The binder covers a mostly helical patch and an adjoining loop on an antibiotic biosynthesis monooxygenase from Frankiaceae. The helices offer nonpolar side chains interspersed with arginines, while the loop carries two acidic residues. The binder is a nanobody of 118 residues, and numbering runs sequentially along each chain instead of following an antibody scheme. All structures and binding effects here are computed predictions, with no experimental measurements behind them.

Target sequence: MVVVTRLRVPPGDAGTFRERAERALAVLAGERGYRWARLGRAVDDPELWMITSEWDGVGAWRRALSAFDVRMELTPLMAYAVDEPGAFEVLLAHDAAGGPARRGGSDLAADAATAAPGGGPSR

Starting binder: EVQLVESGGGVVQPGRSLRLSCAASGFTISSYSMHWVRQAPGKGLEWIGNIDTDGSTGYNPSLKSLVTISRDDSTNTLYLQMNSLRAEDTAIYYCARLDYERGTKFYWGKGTLVTVSS

Backbone model:
């Protein structure tokens, strides 16, 4: 699955936001089922940022969000998030490296019950 | 429509305790993970903690001994108990409904100001 979050960040906050976003991506990279992430900014709008990540499935993403370190680093960034859906199942993937196109089914229905949001944090 | 309204802020002396309230409308708070976040003057947001649908709580380790989160389902109200307040606890305190694990919108209250000064 792919998560896409667009964020509106005032220019005065950009430096601090970028540093926090880099820490958040590093923490996400330590979670099981992580594939990749990107931090970007709109080429024509310096206040519009994007964090996108890919996970083995919705279960992996939801488990990552229950991790204490992820909550600590990601939650402050989400104060800037645009009000829109951001979690997407991947139905087709193409790769520039010439790998075969991957066609996904609706795995969300099969895996959705295996993850619990917001389990208690570790002590 | 979803609304979150914090109250209970004000000026308090160091060492005192304070309880903040967050009145929720447009949804049932026991159906969501509810969070407290604060922002000190000139600083970024800091996550305080949460209460999950099953009533379990999680806290920022640096604040764990100082804060307690609870809710009253009959009044649809979230609480933050803060003890042994210090000047560094001066901040705007926000309650939030966070559902970012699905990539859907989360909701923020307007905040309530707590000033800790002697």
């Amino acid at each position: 699955m792919v998560v896409v979050t667009r964020l509106r960040v005032p220019p005065g906050d950009a430096g601090t936001f970028r540093e926090r976003a880099e820490r958040a991506l590093a923490v996400l990279a330590g979670e099981r089922g992580y594939r990749w992430a990107r931090l970007g900014r709109a080429v024509d709008d310096p206040e519009l940022w994007m964090i996108t990540s890919e996970w083995d499935g919705v279960g992996a993403w939801r488990r990552a969000l229950s991790a204490f370190d992820v909550r600590m680093e990601l939650t402050p960034l989400m104060a800037y998030a645009v009000d829109e859906p951001g979690a997407f199942e991947v139905l087709l993937a193409h790769d520039a490296a010439g790998g075969p196109a991957r066609r996904g089914g609706s795995d969300l229905a099969a895996d959705a019950a295996t993850a619990a949001p917001g389990g208690g944090p570790s002590r | 429509e979803v609304q979150l309204v914090e109250s209970g802020g004000g000026v308090v002396q160091p060492g005192r305790s304070l309880r903040l309230s967050c009145a929720a409308s447009g949804f049932t708070i026991s159906s969501y993970s509810m969070h407290w976040v604060r922002q000190a003057p000139g600083k970024g947001l800091e996550w305080i903690g949460n209460i999950d649908t099953d009533g379990s709580t999680g806290y920022n380790p640096s604040l764990k001994s100082l804060v307690t989160i609870s809710r009253d389902d009959s009044t649809n109200t979230l609480y933050l108990q803060m003890n042994s307040l210090r000047a560094e606890d001066t901040a705007i305190y926000y309650c939030a409904r966070l559902d970012y694990e699905r990539g859907t919108k989360f909701y923020w209250g307007k905040g309530t100001l707590v000033t800790v000064s002697s």

At the start, the binder's framework residues Leu45, Trp47 and Trp108 lie against the helices, and Asn50 in its CDR2 loop hydrogen-bonds to target Arg71. Its CDR3 loop adds contacts through Tyr100, Lys105 and Phe106. Each design is made from, and compared with, the best one so far, called the template.

## Design 1: F106R

Is the F106R variant worth pursuing for binding?

Result: No, it is predicted to bind worse. Binder Phe106 rests against target Met78, a good match of nonpolar groups. With arginine there, the binder cannot be placed with confidence, so the new contacts are unknown. A charge probably suits this spot poorly, and the starting binder remains the template.

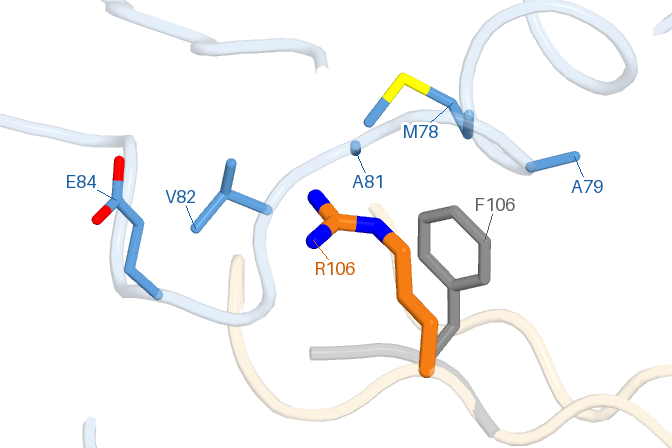
F106R is shown near target Met78 and Ala79, with the old side chain gray, the new one orange and target residues blue. Only one of the repeated predictions is pictured each time, with dashes for its possible hydrogen bonds; the discussion ignores those that don't recur across predictions.

## Design 2: E101I and K105N

Is binding to the target diminished in the variant with E101I and K105N?

Result: No, predicted binding is about the same. In CDR3, Ile101 leans on target Arg62, which the glutamate only grazed. Binder Asn105 trades the lysine's salt bridge with target Asp83 for a hydrogen bond to the backbone of target Glu84. The binder shifts, and its Asn50 loses the bond to target Arg71. Gains and losses may cancel, and neither change is kept.

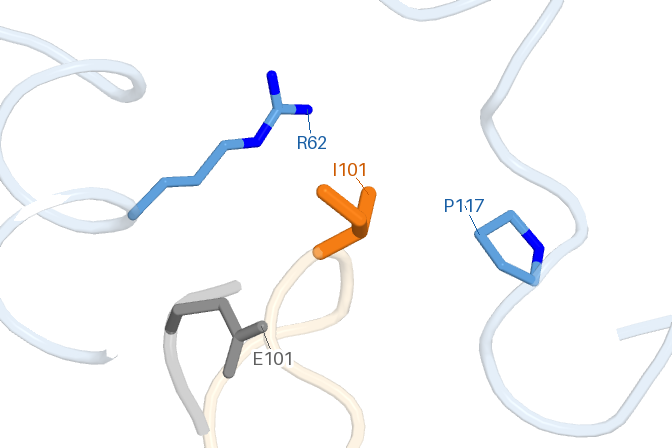
E101I is shown with target Arg62 and Pro117, the old binder laid onto the new pose.

## Design 3: D52N and G103Y

Would D52N with G103Y strengthen how the binder grips the target?

Result: No, modelled binding stays roughly where it was. CDR2 position 52 only brushes target Arg71 with either side chain. In CDR3, Gly103 skims target Gly86 and Ala87, and the much larger tyrosine finds no lasting contact. The template stays.

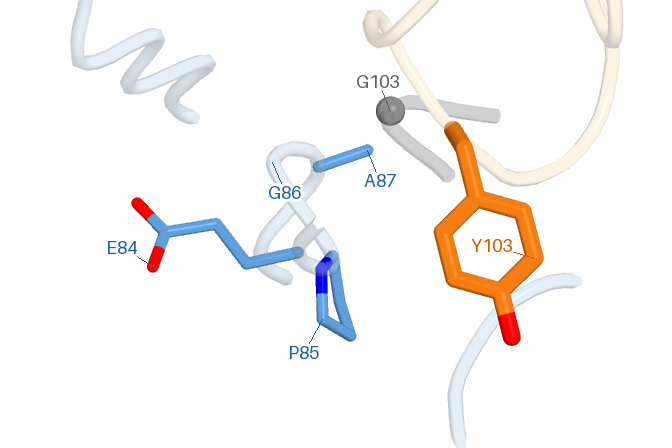
G103Y is shown with the target loop from Glu84 to Ala87.

## Design 4: Y59N and G103R

Suppose Y59N and G103R were present. Would this nanobody become a poorer binder?

Result: No, it is predicted to be about as good as before. CDR2 position 59 remains at the fringe of target Phe68. The binder shifts, and its Arg103 meets target Asp83 and Glu84, forming a salt bridge with the former. The charges match, but the contacts do not explain why no gain follows. Both changes are dropped.

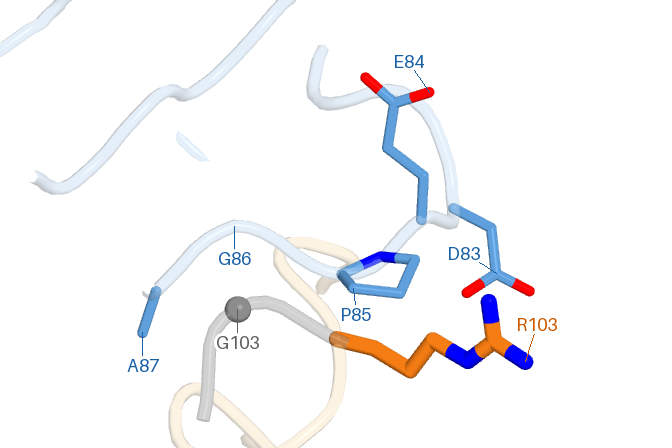
G103R is shown with the target loop from Asp83 to Ala87.

## Design 5: S56Y and R102M

True or false: compared with the template, S56Y with R102M alters binding very little.

Result: True, by prediction. CDR2 position 56 has no stable target contact before or after. In CDR3, Arg102 has none either, and methionine only just reaches target Gly86 and Ala87. The binder moves, but both positions stay peripheral, and the template stands.

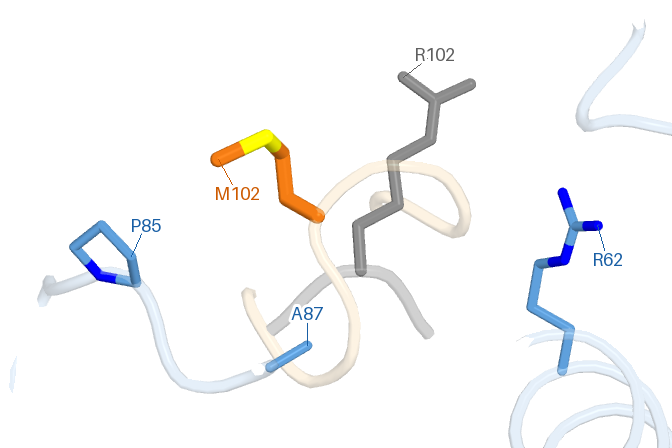
R102M is shown with target Arg62, Pro85 and Ala87.

## Design 6: G103T and K105L

Do G103T and K105L impair binding to the target?

Result: No, they improve predicted binding. Where glycine hardly met the target loop, binder Thr103 sits against target Gly86 and hydrogen-bonds to the backbone there and at Glu84. Binder Leu105 gives up the salt bridge with target Asp83 and lightly touches the target's nonpolar Trp61, Leu65 and Met78. The binder shifts, bringing its His35 against target Arg71.

A short polar side chain plausibly suits the loop's backbone, although this pair alone cannot apportion the credit. Both changes enter the template.

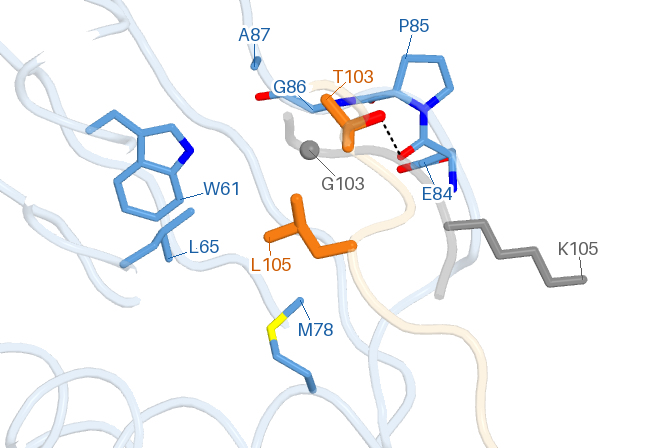
G103T and K105L are shown with target Trp61, Leu65, Met78 and Glu84 to Ala87.

## Design 7: Y100K and T104P

Is the variant with Y100K and T104P worth pursuing for binding?

Result: Yes, it is predicted to bind better. Binder Lys100 keeps the tyrosine's contact with target Leu65, adds target Arg62 and hydrogen-bonds to target Ser66. Binder Pro104 rests on target Asp83, as the threonine did. The binder also gains packing from Glu101 to target Arg62 and from Trp108 to target Thr75, plus a hydrogen bond from Thr103 to the backbone of target Ala87.

Lysine offers a nonpolar stem with a polar tip, and proline may steady CDR3, so either could contribute. Both are carried forward.

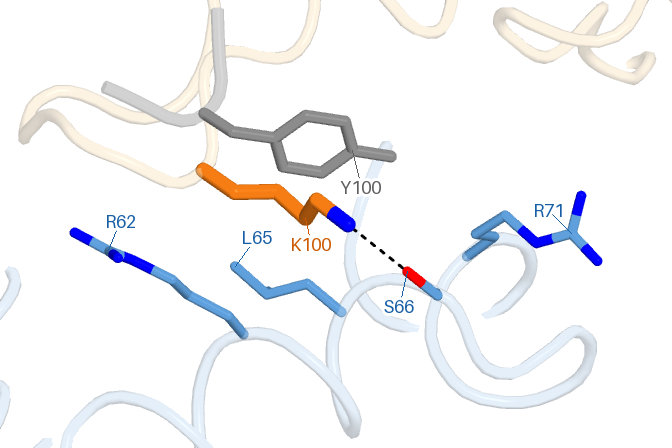
Y100K is shown with target Arg62, Leu65, Ser66 and Arg71.

## Design 8: S31Q

Is binding to the target diminished in the S31Q variant?

Result: No, computed binding is essentially unchanged. Neither serine nor glutamine at this CDR1 position keeps in contact with the target, which probably explains the indifference. The template retains serine.

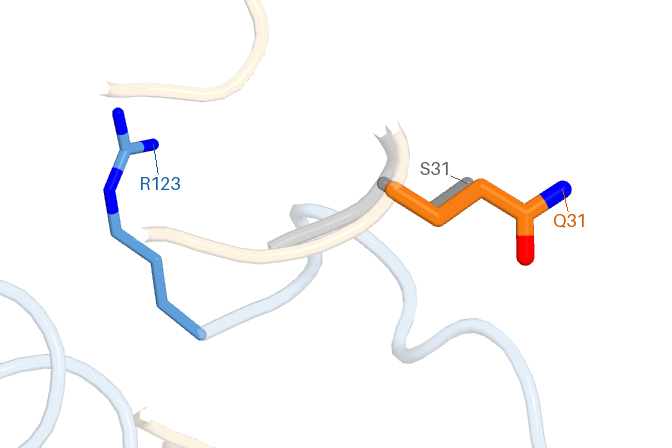
S31Q is shown with target Arg123.

## Design 9: P104N

Would P104N strengthen how the binder grips the target?

Result: No, it weakens the predicted grip. Binder position 104 leaves target Asp83 for target Trp61. As the binder moves, its Leu105 picks up Asp83, but its Lys100 loses packing with target Arg62 and Leu65, and its Asn50 loses the bond to target Arg71. Such scattered losses suggest that proline's rigid ring helps hold CDR3 in a useful shape. Proline stays.

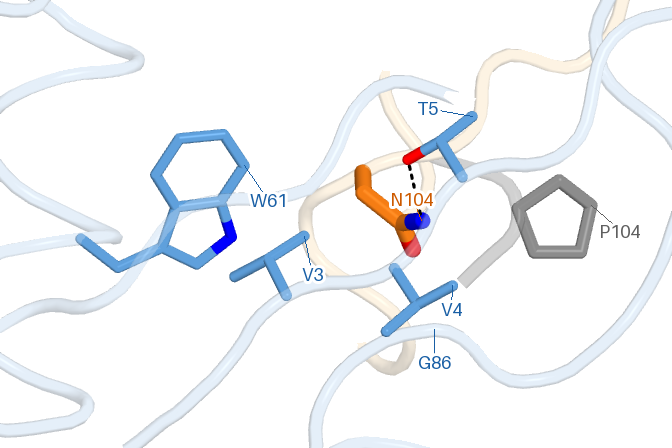
P104N is shown with target Val3 to Thr5, Trp61 and Gly86, the old binder laid onto the new pose.

## Design 10: H35Y and E101D

Suppose H35Y and E101D were present. Would this nanobody become a poorer binder?

Result: Yes, a far poorer one by prediction. In the template, CDR1 His35 lies against target Arg71 and Thr75, and CDR3 Glu101 against target Arg62. The variant yields no reliable placement. Tyrosine may crowd the helix, or the shorter aspartate may fall short of its partner, but the two effects cannot be separated. Neither change is kept.

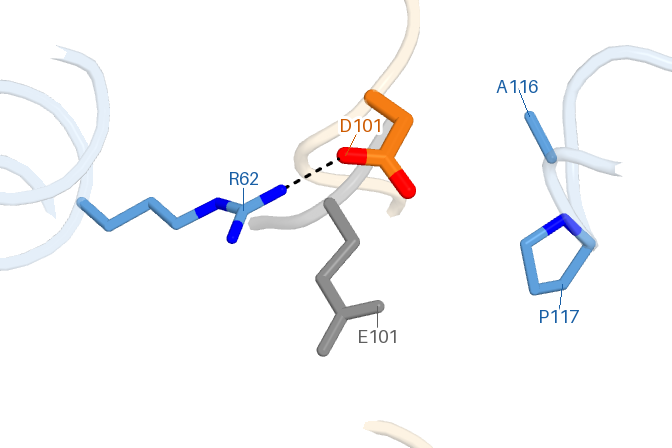
E101D is shown with target Arg62, Ala116 and Pro117.

## Design 11: F106N

True or false: compared with the template, F106N alters binding very little.

Result: False; predicted binding deteriorates sharply. Binder Phe106 covers target Thr75 and Met78, whereas asparagine turns to target Asp83 and hydrogen-bonds there. The binder shifts, and its Lys100 loses its hold on target Arg62, Leu65 and Ser66. The new polar contact appears to be a poor exchange for the ring's packing, and the template keeps phenylalanine.

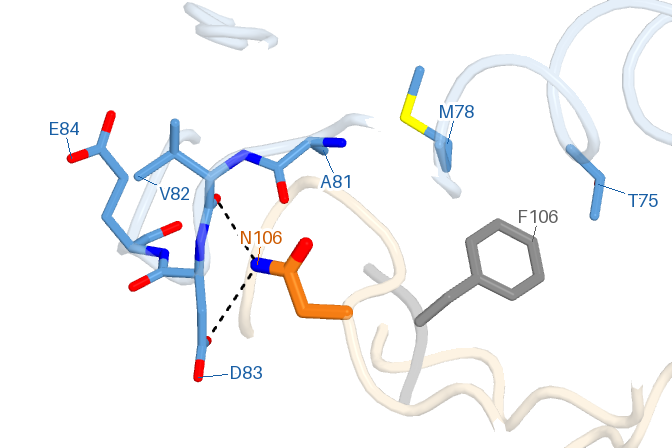
F106N is shown with target Thr75, Met78 and Ala81 to Glu84.

## Design 12: K100A and P104A

Do K100A and P104A impair binding to the target?

Result: Yes, modelled binding is greatly impaired. Binder Ala100 cannot make the lysine's hydrogen bond to target Ser66 and only grazes target Arg62 and Leu65. Binder Ala104 still meets target Asp83. In the shifted pose, binder Leu98 reaches Leu65, but binder Thr103 loses its bonds to the target loop and binder Trp108 leaves target Thr75. Lost reach and lost rigidity could both matter. The template is unchanged.

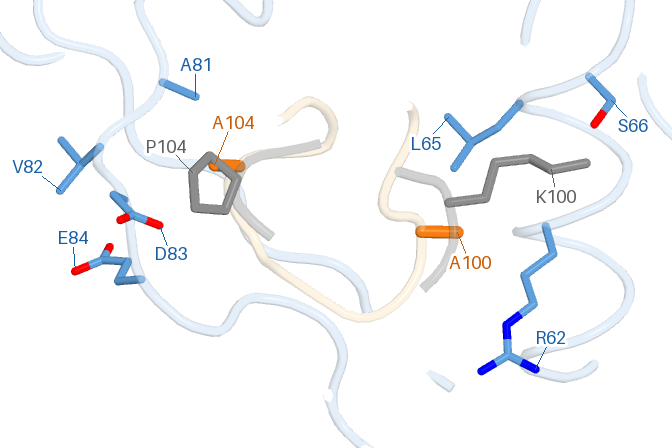
K100A and P104A are shown with target Arg62, Leu65, Ser66 and Ala81 to Glu84.

## Design 13: T103G

Is the T103G variant worth pursuing for binding?

Result: No, it is expected to bind worse. Binder Thr103 lies along target Pro85 to Ala87 and hydrogen-bonds to the backbone of Gly86 and Ala87. Glycine merely brushes target Trp61 and Ala87. The binder resettles, gaining a backbone bond from its Arg102 to target Gly86 but losing packing against target Arg62 and Tyr80. This single reversal shows that threonine itself contributes in the present template, and it stays.

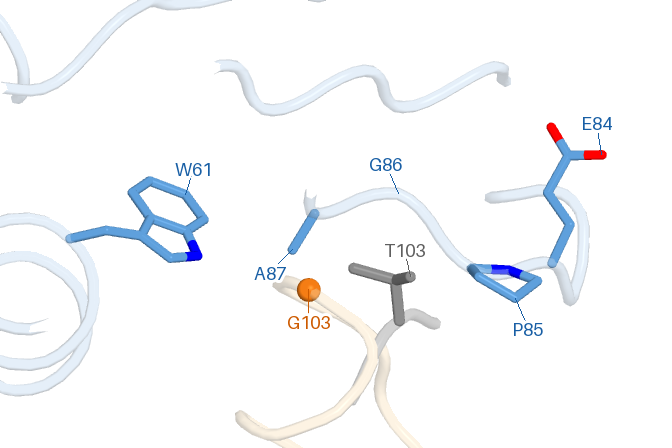
T103G is shown with target Trp61 and Glu84 to Ala87.

## Design 14: F106L

Is binding to the target diminished in the F106L variant?

Result: Yes, predicted binding is greatly diminished. Leucine still touches target Thr75 and Met78, so the local contacts do not explain so large a loss. The binder does shift, parting its Thr103 from a bond to target Ala87, its Leu105 from target Trp61 and its Trp108 from target Thr75. The broad, flat ring may set the position of its neighbours, and phenylalanine is retained.

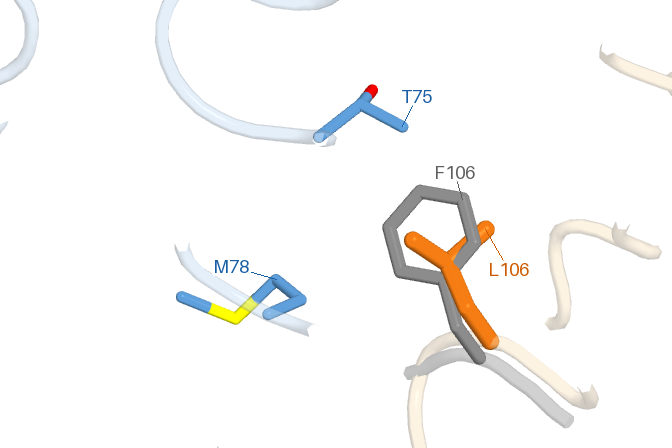
F106L is shown with target Thr75 and Met78.

## Design 15: P104Q and F106Y

Would P104Q with F106Y strengthen how the binder grips the target?

Result: No, the computed grip weakens. Binder Gln104 meets target Met78 and Gly86 instead of Asp83, while binder Tyr106 holds no stable contact. The binder moves, and despite small gains elsewhere, its Lys100 and Glu101 lose their packing against target Arg62. An added hydroxyl may be unwelcome where phenylalanine sat, but removing proline was already costly alone. Neither change is kept.

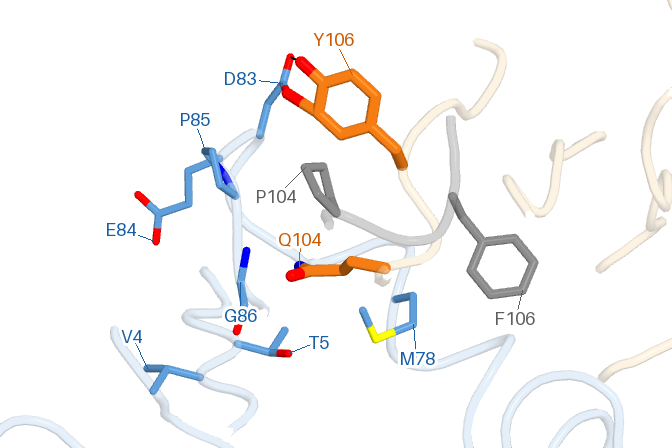
P104Q and F106Y are shown with target Met78 and Asp83 to Gly86, the old binder laid onto the new pose.

## Design 16: N50G and F106G

Suppose N50G and F106G were present. Would this nanobody become a poorer binder?

Result: Yes, it is predicted to be much poorer. Binder Gly50 loses the asparagine's hydrogen bond and packing with target Arg71, and binder Gly106 scarcely reaches target Met78. The shifted binder finds other contacts, including a bond from its Tyr107 to target Asp83, but these apparently cannot replace two interface side chains. The template stands.

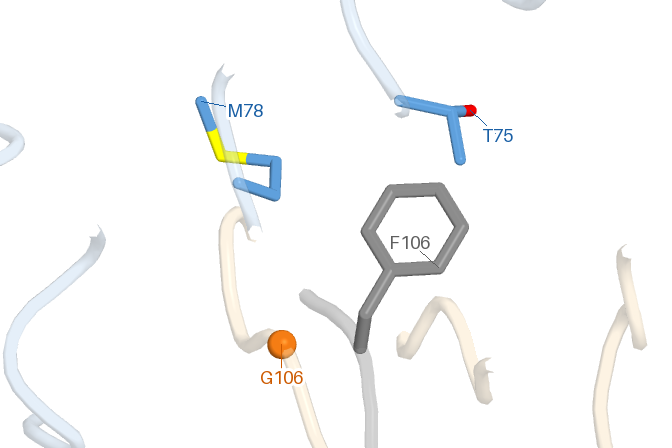
F106G is shown with target Thr75 and Met78.

## Design 17: R97T and E101R

True or false: compared with the template, R97T with E101R alters binding very little.

Result: False; modelled binding deteriorates. CDR3 position 97 goes from marginal target contact to none. Binder Arg101 bonds to target Arg62 through its own backbone, replacing the glutamate's packing, and binder Thr103 loses its bonds to the target loop. A positive charge beside Arg62 may be unfavourable, though the change at 97 could also disturb CDR3. Both are dropped.

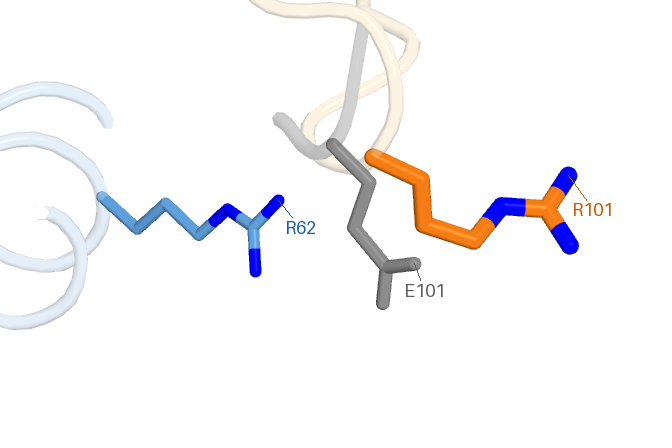
E101R is shown with target Arg62.

## Design 18: N50E

Does N50E impair binding to the target?

Result: No, it improves predicted binding. In CDR2, Glu50 replaces a neutral hydrogen bond to target Arg71 with a salt bridge. Binder Ser33 and Leu98 also engage that arginine, while binder Trp47 releases it. Binder Lys100 leaves target Arg62 and comes close to the like charge of Arg71. The new charge pairing seems to outweigh these costs, and the change is kept.

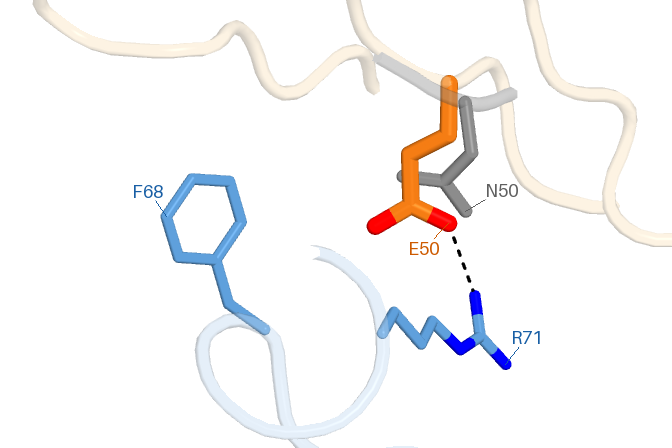
N50E is shown with target Phe68 and Arg71.

## The best design

Design 18 is the best overall. It carries N50E, Y100K, G103T, T104P and K105L, has a confidently modelled interface, and is predicted to bind far better than the starting binder.

Final binder: EVQLVESGGGVVQPGRSLRLSCAASGFTISSYSMHWVRQAPGKGLEWIGEIDTDGSTGYNPSLKSLVTISRDDSTNTLYLQMNSLRAEDTAIYYCARLDKERTPLFYWGKGTLVTVSS

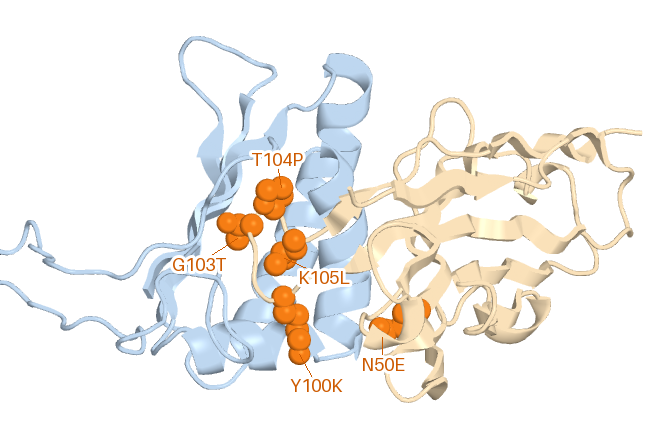
The whole final complex is shown with the target pale blue, the binder pale orange and side chains that differ from the start as orange spheres.

## What this target wants from a binder

On the helices, the predictions favor nonpolar packing from binder Leu45, Trp47, Leu105, Trp108 and especially Phe106, which covers target Thr75 and Met78. They also favor glutamate at binder position 50 to pair with target Arg71, which is further surrounded by binder Ser33, His35, Asp52 and Leu98.

In the rest of CDR3, the favored combination is Lys100 reaching target Leu65 and Ser66, Glu101 beside target Arg62, Thr103 bonding to the target loop's backbone, and a rigid Pro104 against target Asp83. Single changes support the threonine and proline, whereas evidence for binder positions 100, 101 and 105 comes only from pairs.

The predictions argue against replacing binder Phe106, even with nonpolar leucine, and against giving up Thr103 or Pro104. Paired changes also suggest caution about enlarging binder His35, trimming Lys100, or putting aspartate or arginine at 101. The changes tried at peripheral binder positions 31, 56, 59 and 102 bring no predicted gain.